Substitutions in a nanobody against a PapB/FocB family regulator

The target was a PapB/FocB family transcriptional regulator of fimbrial expression from Enterobacteriaceae, possibly one domain of the protein. The binder was a 118-residue nanobody, numbered sequentially rather than by an antibody scheme. All structures and outcomes here came from computational prediction, not measurement.

Target sequence: MSSLLNGGKMFLHLRPGEVSDEMFYSLIDLSSIRSEKVVNALRDHFVESKRRVDVCSKYNVNPGYLSIKIKELQGINSKAINYYQHYNQKMGVTKIS

Starting binder: EVQLQESGGGLVQAGGSLRLSCAASGSNFSDYEMGWYRQAPGKQREVVAVIDNDEIPSYVDSVKGRFTISRDNAKNTVYLQMNSLKPEDTAVYYCNVESADDGSEEEWGKGTLVTVSS

Folding the sequences together gives this model.
Amino acid sequence: MSSLLNGGKMFLHLRPGEVSDEMFYSLIDLSSIRSEKVVNALRDHFVESKRRVDVCSKYNVNPGYLSIKIKELQGINSKAINYYQHYNQKMGVTKIS
Amino acid sequence: EVQLQESGGGLVQAGGSLRLSCAASGSNFSDYEMGWYRQAPGKQREVVAVIDNDEIPSYVDSVKGRFTISRDNAKNTVYLQMNSLKPEDTAVYYCNVESADDGSEEEWGKGTLVTVSS
């Protein structure tokens, strides 16, 4: 039995290892996250698929703090997808007829 | 597997306090991060506070100094003490557990409503 994801829509979340550098830094730019060690830990987690415990050890980042920042980026991603869906409804390819 | 039961929600005046509880059941809780999230009407669910498997708490800025998360391993329970409540704290509050290593094996409670009147 699995839970649906937080953020309102099924399966719309960032998976570690499936995030490109370009996607990652775009999300960081939309966030308030600026600490170099926190950004590096988040990148290793999302882009390189490193475990949270390993990135916290490597960059000396508090695990609970990292967890909140991961969730912040997930929330930003969810909002961006929602915005894009509305953008598509108004201006997308389905309006070509 | 892990099952979650929340309690302690209700109606409270602004400036008041509530204590939420979430009893978790299952095998081993020492490896789990526990947390509280909230969802206001028309908004997406957002994290409020987490407490990691080393029992170190962390909070979003909007609740720092007002909310305290704690856990009691003997009772397999996580708590959220909410003080100095404001109308913007009105939401359904959800308890959550997940693996501290990678955030997998996520489980959610059914939620408890907190309403803060002005």

The starting site was a largely helical surface, running from target G64 to K79, together with the arginines R51 and R52. The binder's CDR2 lay over target G64 and I68, its framework touched K71, G75, S78 and K79, and acidic residues of CDR1 and CDR3 met the site's positive charges. Each step made several substitutions in the reference, meaning the best design so far. Substituted residues always belong to the binder, and their contact partners to the target.

Step 1. I56->R was made in CDR2, with D101->V and S104->G in CDR3. I56 had grazed target N62, D101 had formed a salt bridge with R51 and a backbone hydrogen bond with R52, and S104 had no steady partner. The variant was predicted to grip less firmly than the reference and was dropped. It had no reliable pose. Removing an acid and adding an arginine may have suited this basic site poorly.

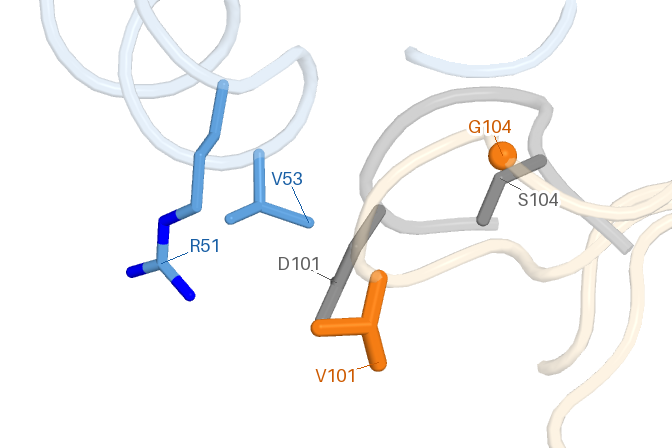
D101->V and S104->G near target R51 and V53, with old side chains gray, new ones orange and target residues blue. The close-ups each come from a single predicted structure, whose polar contacts are dashed; the discussion ignores those that don't recur across predictions.

Step 2. E33->D in CDR1 was paired with E106->D in CDR3. E33 had hydrogen-bonded to target S67 and formed a salt bridge with K71, while E106 had brushed S3. Predicted binding was greatly diminished, and the reference stood. The variant could not be placed confidently. Both substitutions kept the charge but shortened the side chain, suggesting that reach mattered.

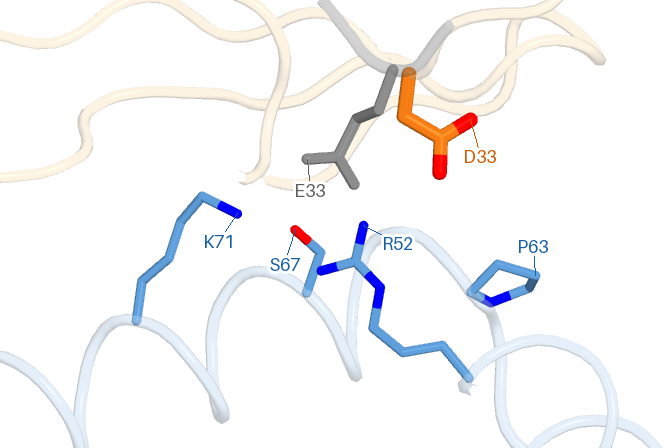
E33->D, overlaid on the reference pose, with target R52, P63, S67 and K71.

Step 3. E33->G, S58->A, D101->Y and G103->H were combined. E33 had held target S67 and K71, and D101 had held R51 and R52. S58, in CDR2, had rested on G64 and I68 and hydrogen-bonded to the Y65 backbone; G103 had skimmed R52. The set was likely a large setback and was discarded. No dependable pose emerged, perhaps because several polar anchors were removed together.

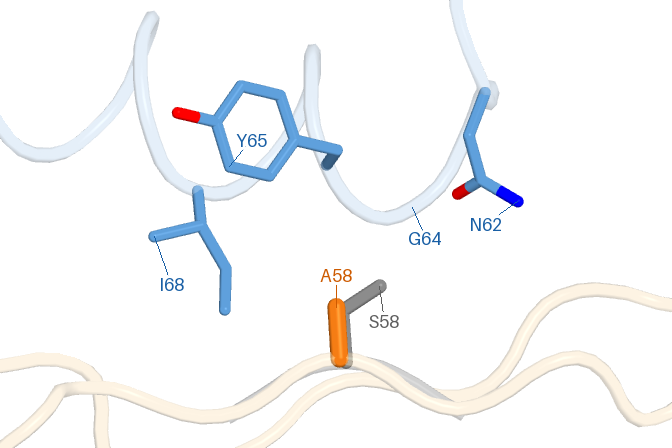
S58->A, overlaid on the reference pose, with target N62, G64, Y65 and I68.

Step 4. V50->L and D52->L in CDR2 came with D102->E in CDR3. V50 had packed against target G64 and I68; D52 had lightly touched P63 and G64, and D102 had grazed R52. With these substitutions, binding was likely to be poorer, so the reference stayed. The pose was uncertain, though two leucines could have crowded the helix around G64.

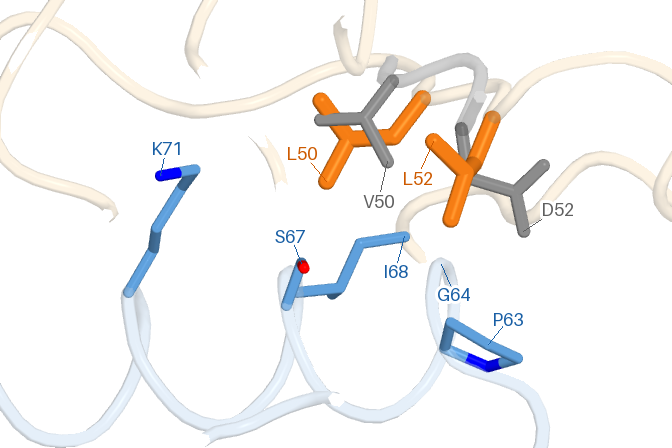
V50->L and D52->L beside target P63, G64, S67, I68 and K71.

Step 5. E33->H accompanied D52->L, replacing the partner of target S67 and K71 and an acid at the fringe of P63 and G64. The variant was expected to associate far less readily than the reference and was set aside. Its placement was unresolved. Histidine, mostly neutral, would be a poor stand-in for glutamate opposite a lysine.

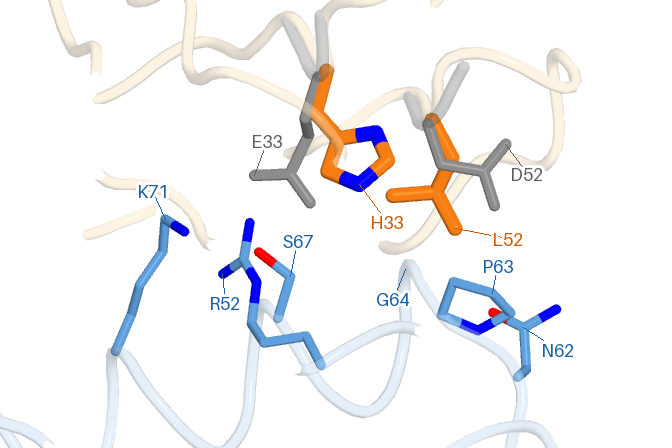
E33->H and D52->L, overlaid on the reference pose, with target R52, N62, P63, G64, S67 and K71.

Step 6. The substitutions were E33->L, Y59->M, E98->N and G103->E. Both E33 and the CDR3 residue E98 had formed salt bridges with target K71, and E98 had another with R52. Y59 had only brushed I68, and G103 had skimmed R52. The modelled grip was weaker, and the reference was kept. No trustworthy pose was found. Losing both acidic partners of K71 was a plausible cause.

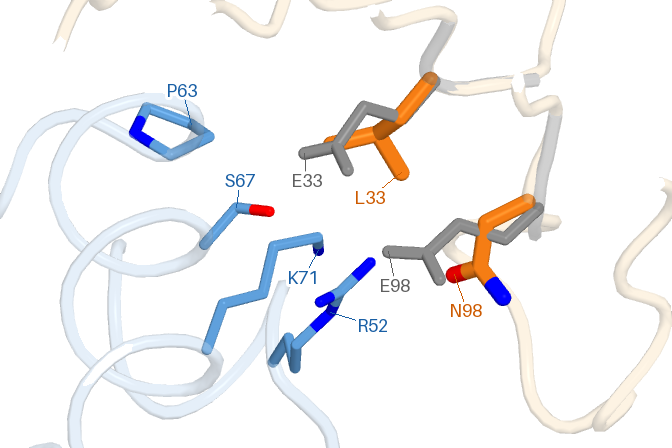
E33->L and E98->N, overlaid on the reference pose, with target R52, P63, S67 and K71.

Step 7. S58->A, D101->E and E106->D were made together. S58 had contacted target G64, Y65 and I68, D101 had engaged R51 and R52, and E106 had grazed S3. Computed binding was diminished, and the variant was dropped. Without a settled pose the cause remained unclear, but conserving the charges had not been enough.

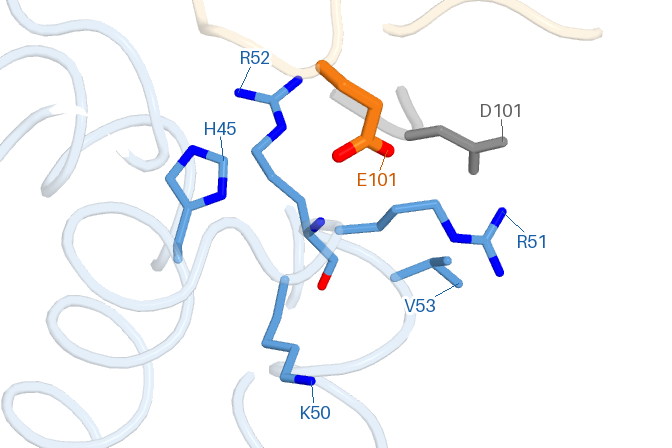
D101->E, overlaid on the reference pose, with target H45, K50, R51, R52 and V53.

Step 8. S58->T was combined with A100->V and D102->M. S58 had sat against target G64, Y65 and I68, whereas the two CDR3 residues had made only glancing contact with R52. This was likely a setback, and the starting design remained the reference. The pose was again unreliable. A branched residue at 58 may have fitted poorly so near the target's backbone.

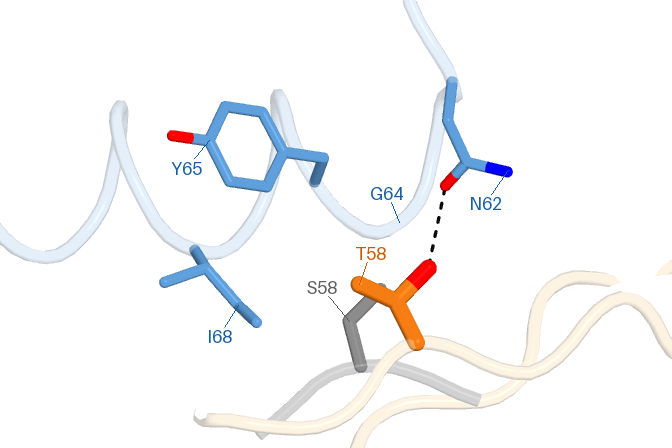
S58->T beside target N62, G64, Y65 and I68.

Step 9. S58->G and D101->Q replaced the serine lying on target G64, Y65 and I68 and the aspartate engaging R51 and R52. With this pair, binding was likely to be far better, and the variant became the reference. The pose shifted, leaving G58 in light contact with G64 and I68. Q101 packed on R51 and V53, kept the backbone bond with R52 and hydrogen-bonded to the V53 backbone. Binder E33 gained a salt bridge with R52 and binder V60 settled on I68, while binder V50 left G64. Removing the side chain at 58 may have allowed better seating, although neither substitution was tested alone.

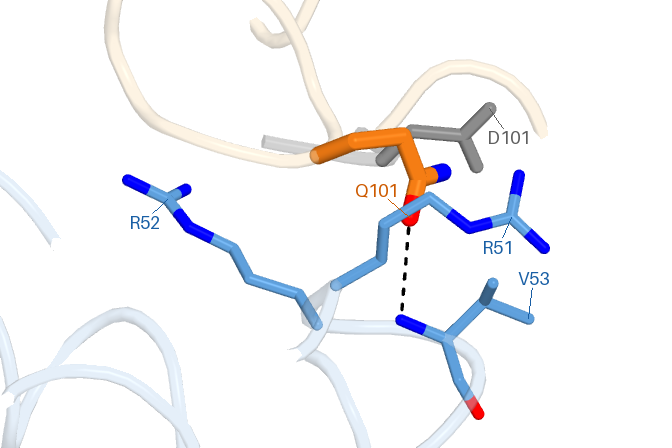
D101->Q with target R51, R52 and V53.

Step 10. A100->I, Q101->D, G103->P and S104->W all fell in CDR3. A100 and G103 had grazed target R52, Q101 had contacted R51 through V53, and S104 had no steady partner. The variant was predicted to associate more readily and was carried forward as the reference. I100 packed on R52 and hydrogen-bonded to it through its own backbone. D101 lay against R51 and bonded to the R52 backbone, though binder E98 lost its salt bridge with R52. P103 brushed H13 and Q74, and W104 packed on R15 and P16. The gain probably reflected added packing, including the indole's reach to this N-terminal loop of the target.

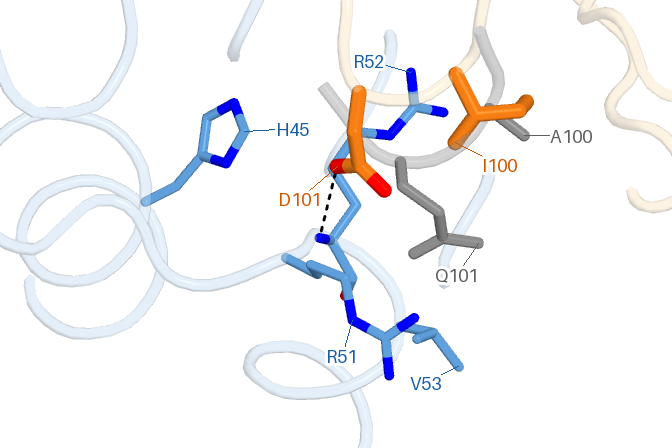
Q101->D and A100->I with target H45, R51, R52 and V53.

Step 11. I56->M, G58->D and Y59->R in CDR2 came with D101->E. I56 had packed on target P63, G58 and Y59 had skimmed the helix around I68, and D101 had contacted R51 and R52. The predicted grip was far weaker, so the reference was retained. In a shifted pose, M56 and D58 had no steady partners, R59 still grazed I68, and E101 kept only the packing on R51. Binder W104 also left P16. Larger or charged CDR2 side chains may have unseated the binder.

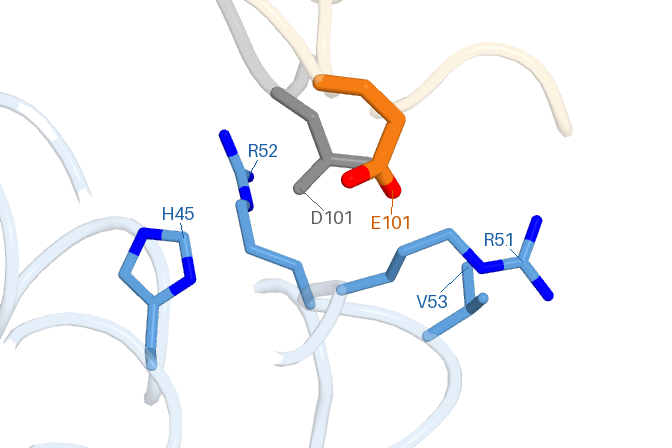
D101->E with target H45, R51, R52 and V53.

Step 12. P57->Y, I100->E and D101->Y were introduced. P57, in CDR2, had brushed target N62 and G64; I100 had packed on and bonded to R52, and D101 had contacted R51 and R52. Modelled binding was sharply diminished, and the variant was discarded. Y57 made only glancing contacts, E100 merely grazed R52, and Y101 had no steady partner. Binder V60 lost I68, and W104 lost P16. Position 100 apparently served R52 better through nonpolar packing than through opposite charge.

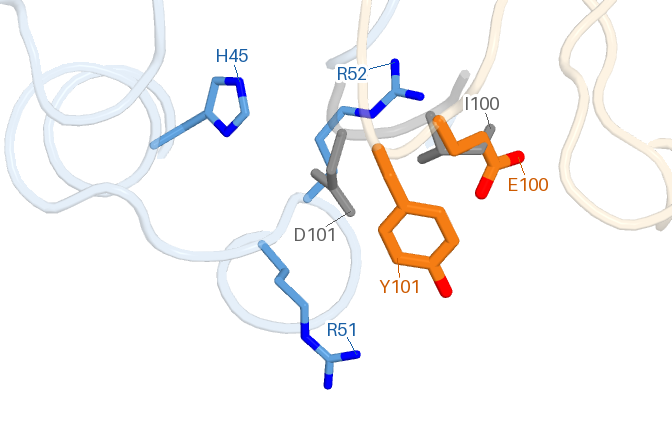
D101->Y and I100->E with target H45, R51 and R52.

Step 13. V50->T was combined with D101->I and E105->D. V50 had packed on target I68 and K71, D101 had contacted R51 and R52, and E105, in CDR3, had no steady partner. The set was likely an improvement and became the reference. T50 stayed against K71 and hydrogen-bonded to S67, I101 grazed P16, and D105 remained free. Binder I100 lost its hydrogen bond to R52. However, binder D102 gained a salt bridge with R15, P103 took over P16 from W104, and W104 bonded to the H13 backbone. Threonine's hydroxyl and the closer fit of CDR3 to the target loop could both have helped.

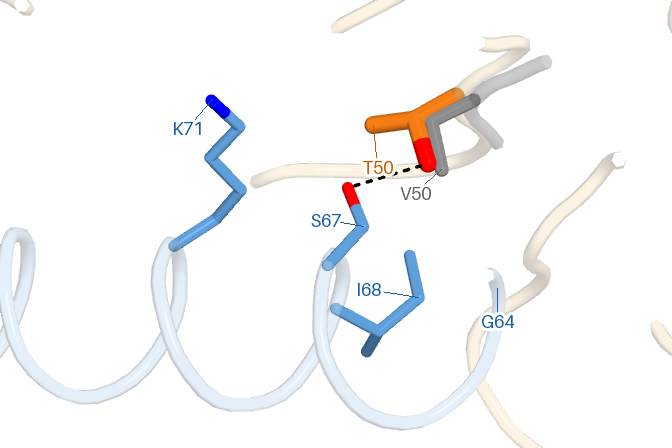
V50->T with target G64, S67, I68 and K71.

Step 14. T50->S, Y59->W and I100->V were made. T50 had engaged target S67 and K71, Y59 had brushed I68, and I100 had packed on R52. With these substitutions, binding was likely to be much poorer, and the reference stood. All three new residues kept the same contacts, and binder E33 added packing on K71. Yet binder D102 lost R15, P103 lost P16, and W104 lost its bond to H13. The loosened loop contacts may have explained the decline, but the local contacts did not show what caused them.

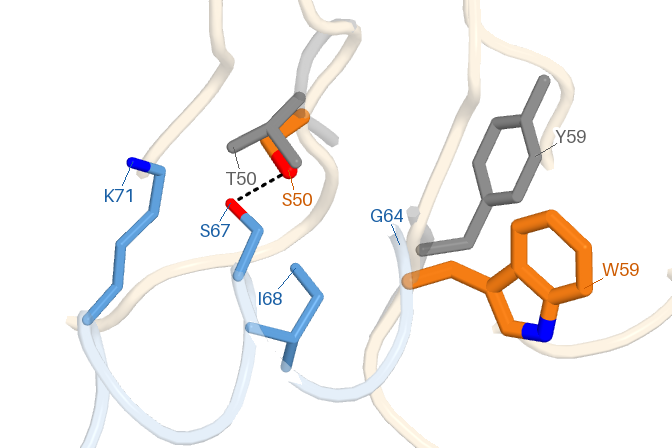
T50->S and Y59->W with target G64, S67, I68 and K71.

Step 15. T50->V was paired with W104->G. T50 had bonded to target S67 and packed on K71; W104 had packed on F11, H13 and R15 and bonded to the H13 backbone. The variant was expected to associate far less readily and was dropped. V50 packed on I68 without the hydrogen bond, G104 only skimmed K9 and H13, and binder P103 lost its packing on H13. Removing the indole was probably costly, but its effect could not be separated from that of the lost hydroxyl.

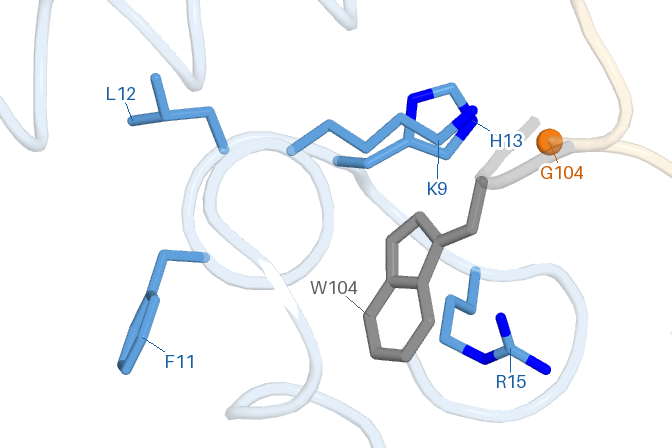
W104->G with target K9, F11, L12, H13 and R15.

Step 16. F29->I, T50->V, I56->S and D105->S were combined. F29, in CDR1, and D105 had no steady partners, T50 had engaged target S67 and K71, and I56 had packed on P63. The computed grip was much weaker, leaving the reference unchanged. I29 and S105 stayed free, V50 packed on I68 and K71, and S56 hydrogen-bonded to N62 and the G64 backbone. Binder Y37 regained packing on K71, but D102 lost R15, while P103 lost its packing on H13 and W104 its bond there. The new CDR2 hydrogen bonds apparently did not offset the losses at S67 and the target loop.

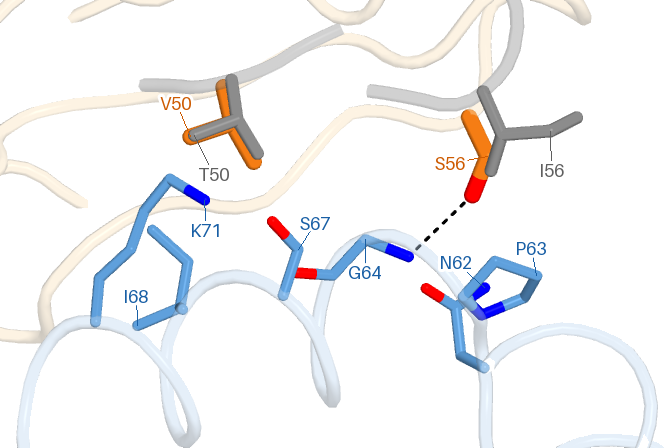
T50->V and I56->S with target N62, P63, G64, S67, I68 and K71.

The best design was that of step 13, with a confidently modelled interface and far better predicted binding than the start. It carried V50->T, S58->G, A100->I, D101->I, G103->P, S104->W and E105->D.

Final binder: EVQLQESGGGLVQAGGSLRLSCAASGSNFSDYEMGWYRQAPGKQREVVATIDNDEIPGYVDSVKGRFTISRDNAKNTVYLQMNSLKPEDTAVYYCNVESIIDPWDEEWGKGTLVTVSS

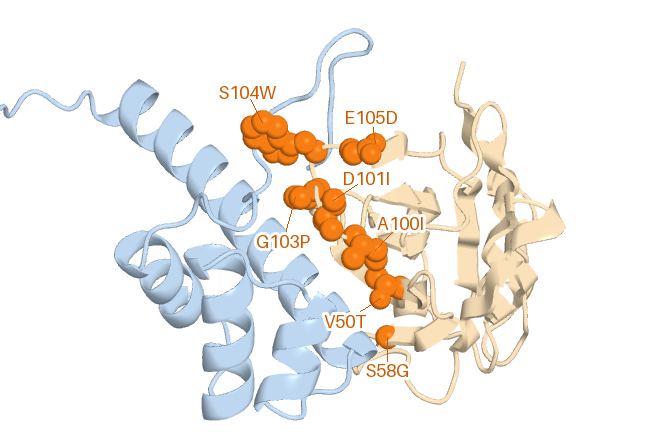
The final complex, with the target pale blue, the binder pale orange and side chains differing from the start as orange spheres.

The predictions favored a binder that engaged both the target's helical face and its N-terminal loop, although the grouped substitutions left individual contributions uncertain. On the helical face, they favored glutamates at binder positions 33 and 98 opposite target K71, with E33 also reaching R52 and S67. Position 50 was best served by threonine, which offered a hydroxyl to S67 and packed on K71, and position 58 by glycine. Nonpolar binder residues supplied the surrounding packing: I56 on P63, V47 and V60 on I68, and I100 on R52. Binder Q44 contacted G75 and K79.

At the target loop, the predictions favored an acid at binder position 102 for R15, proline at 103 against H13 and P16, and tryptophan at 104 across F11, H13 and R15, with binder E106 bonding to H13. Position 101 did not need its original salt bridge, since glutamine, aspartate and isoleucine each appeared in an improved design. The predictions disfavored variants that replaced E33, enlarged the residue at 58, put an acid at 100 or loosened the hold of CDR3 on the target loop, even when new contacts formed elsewhere.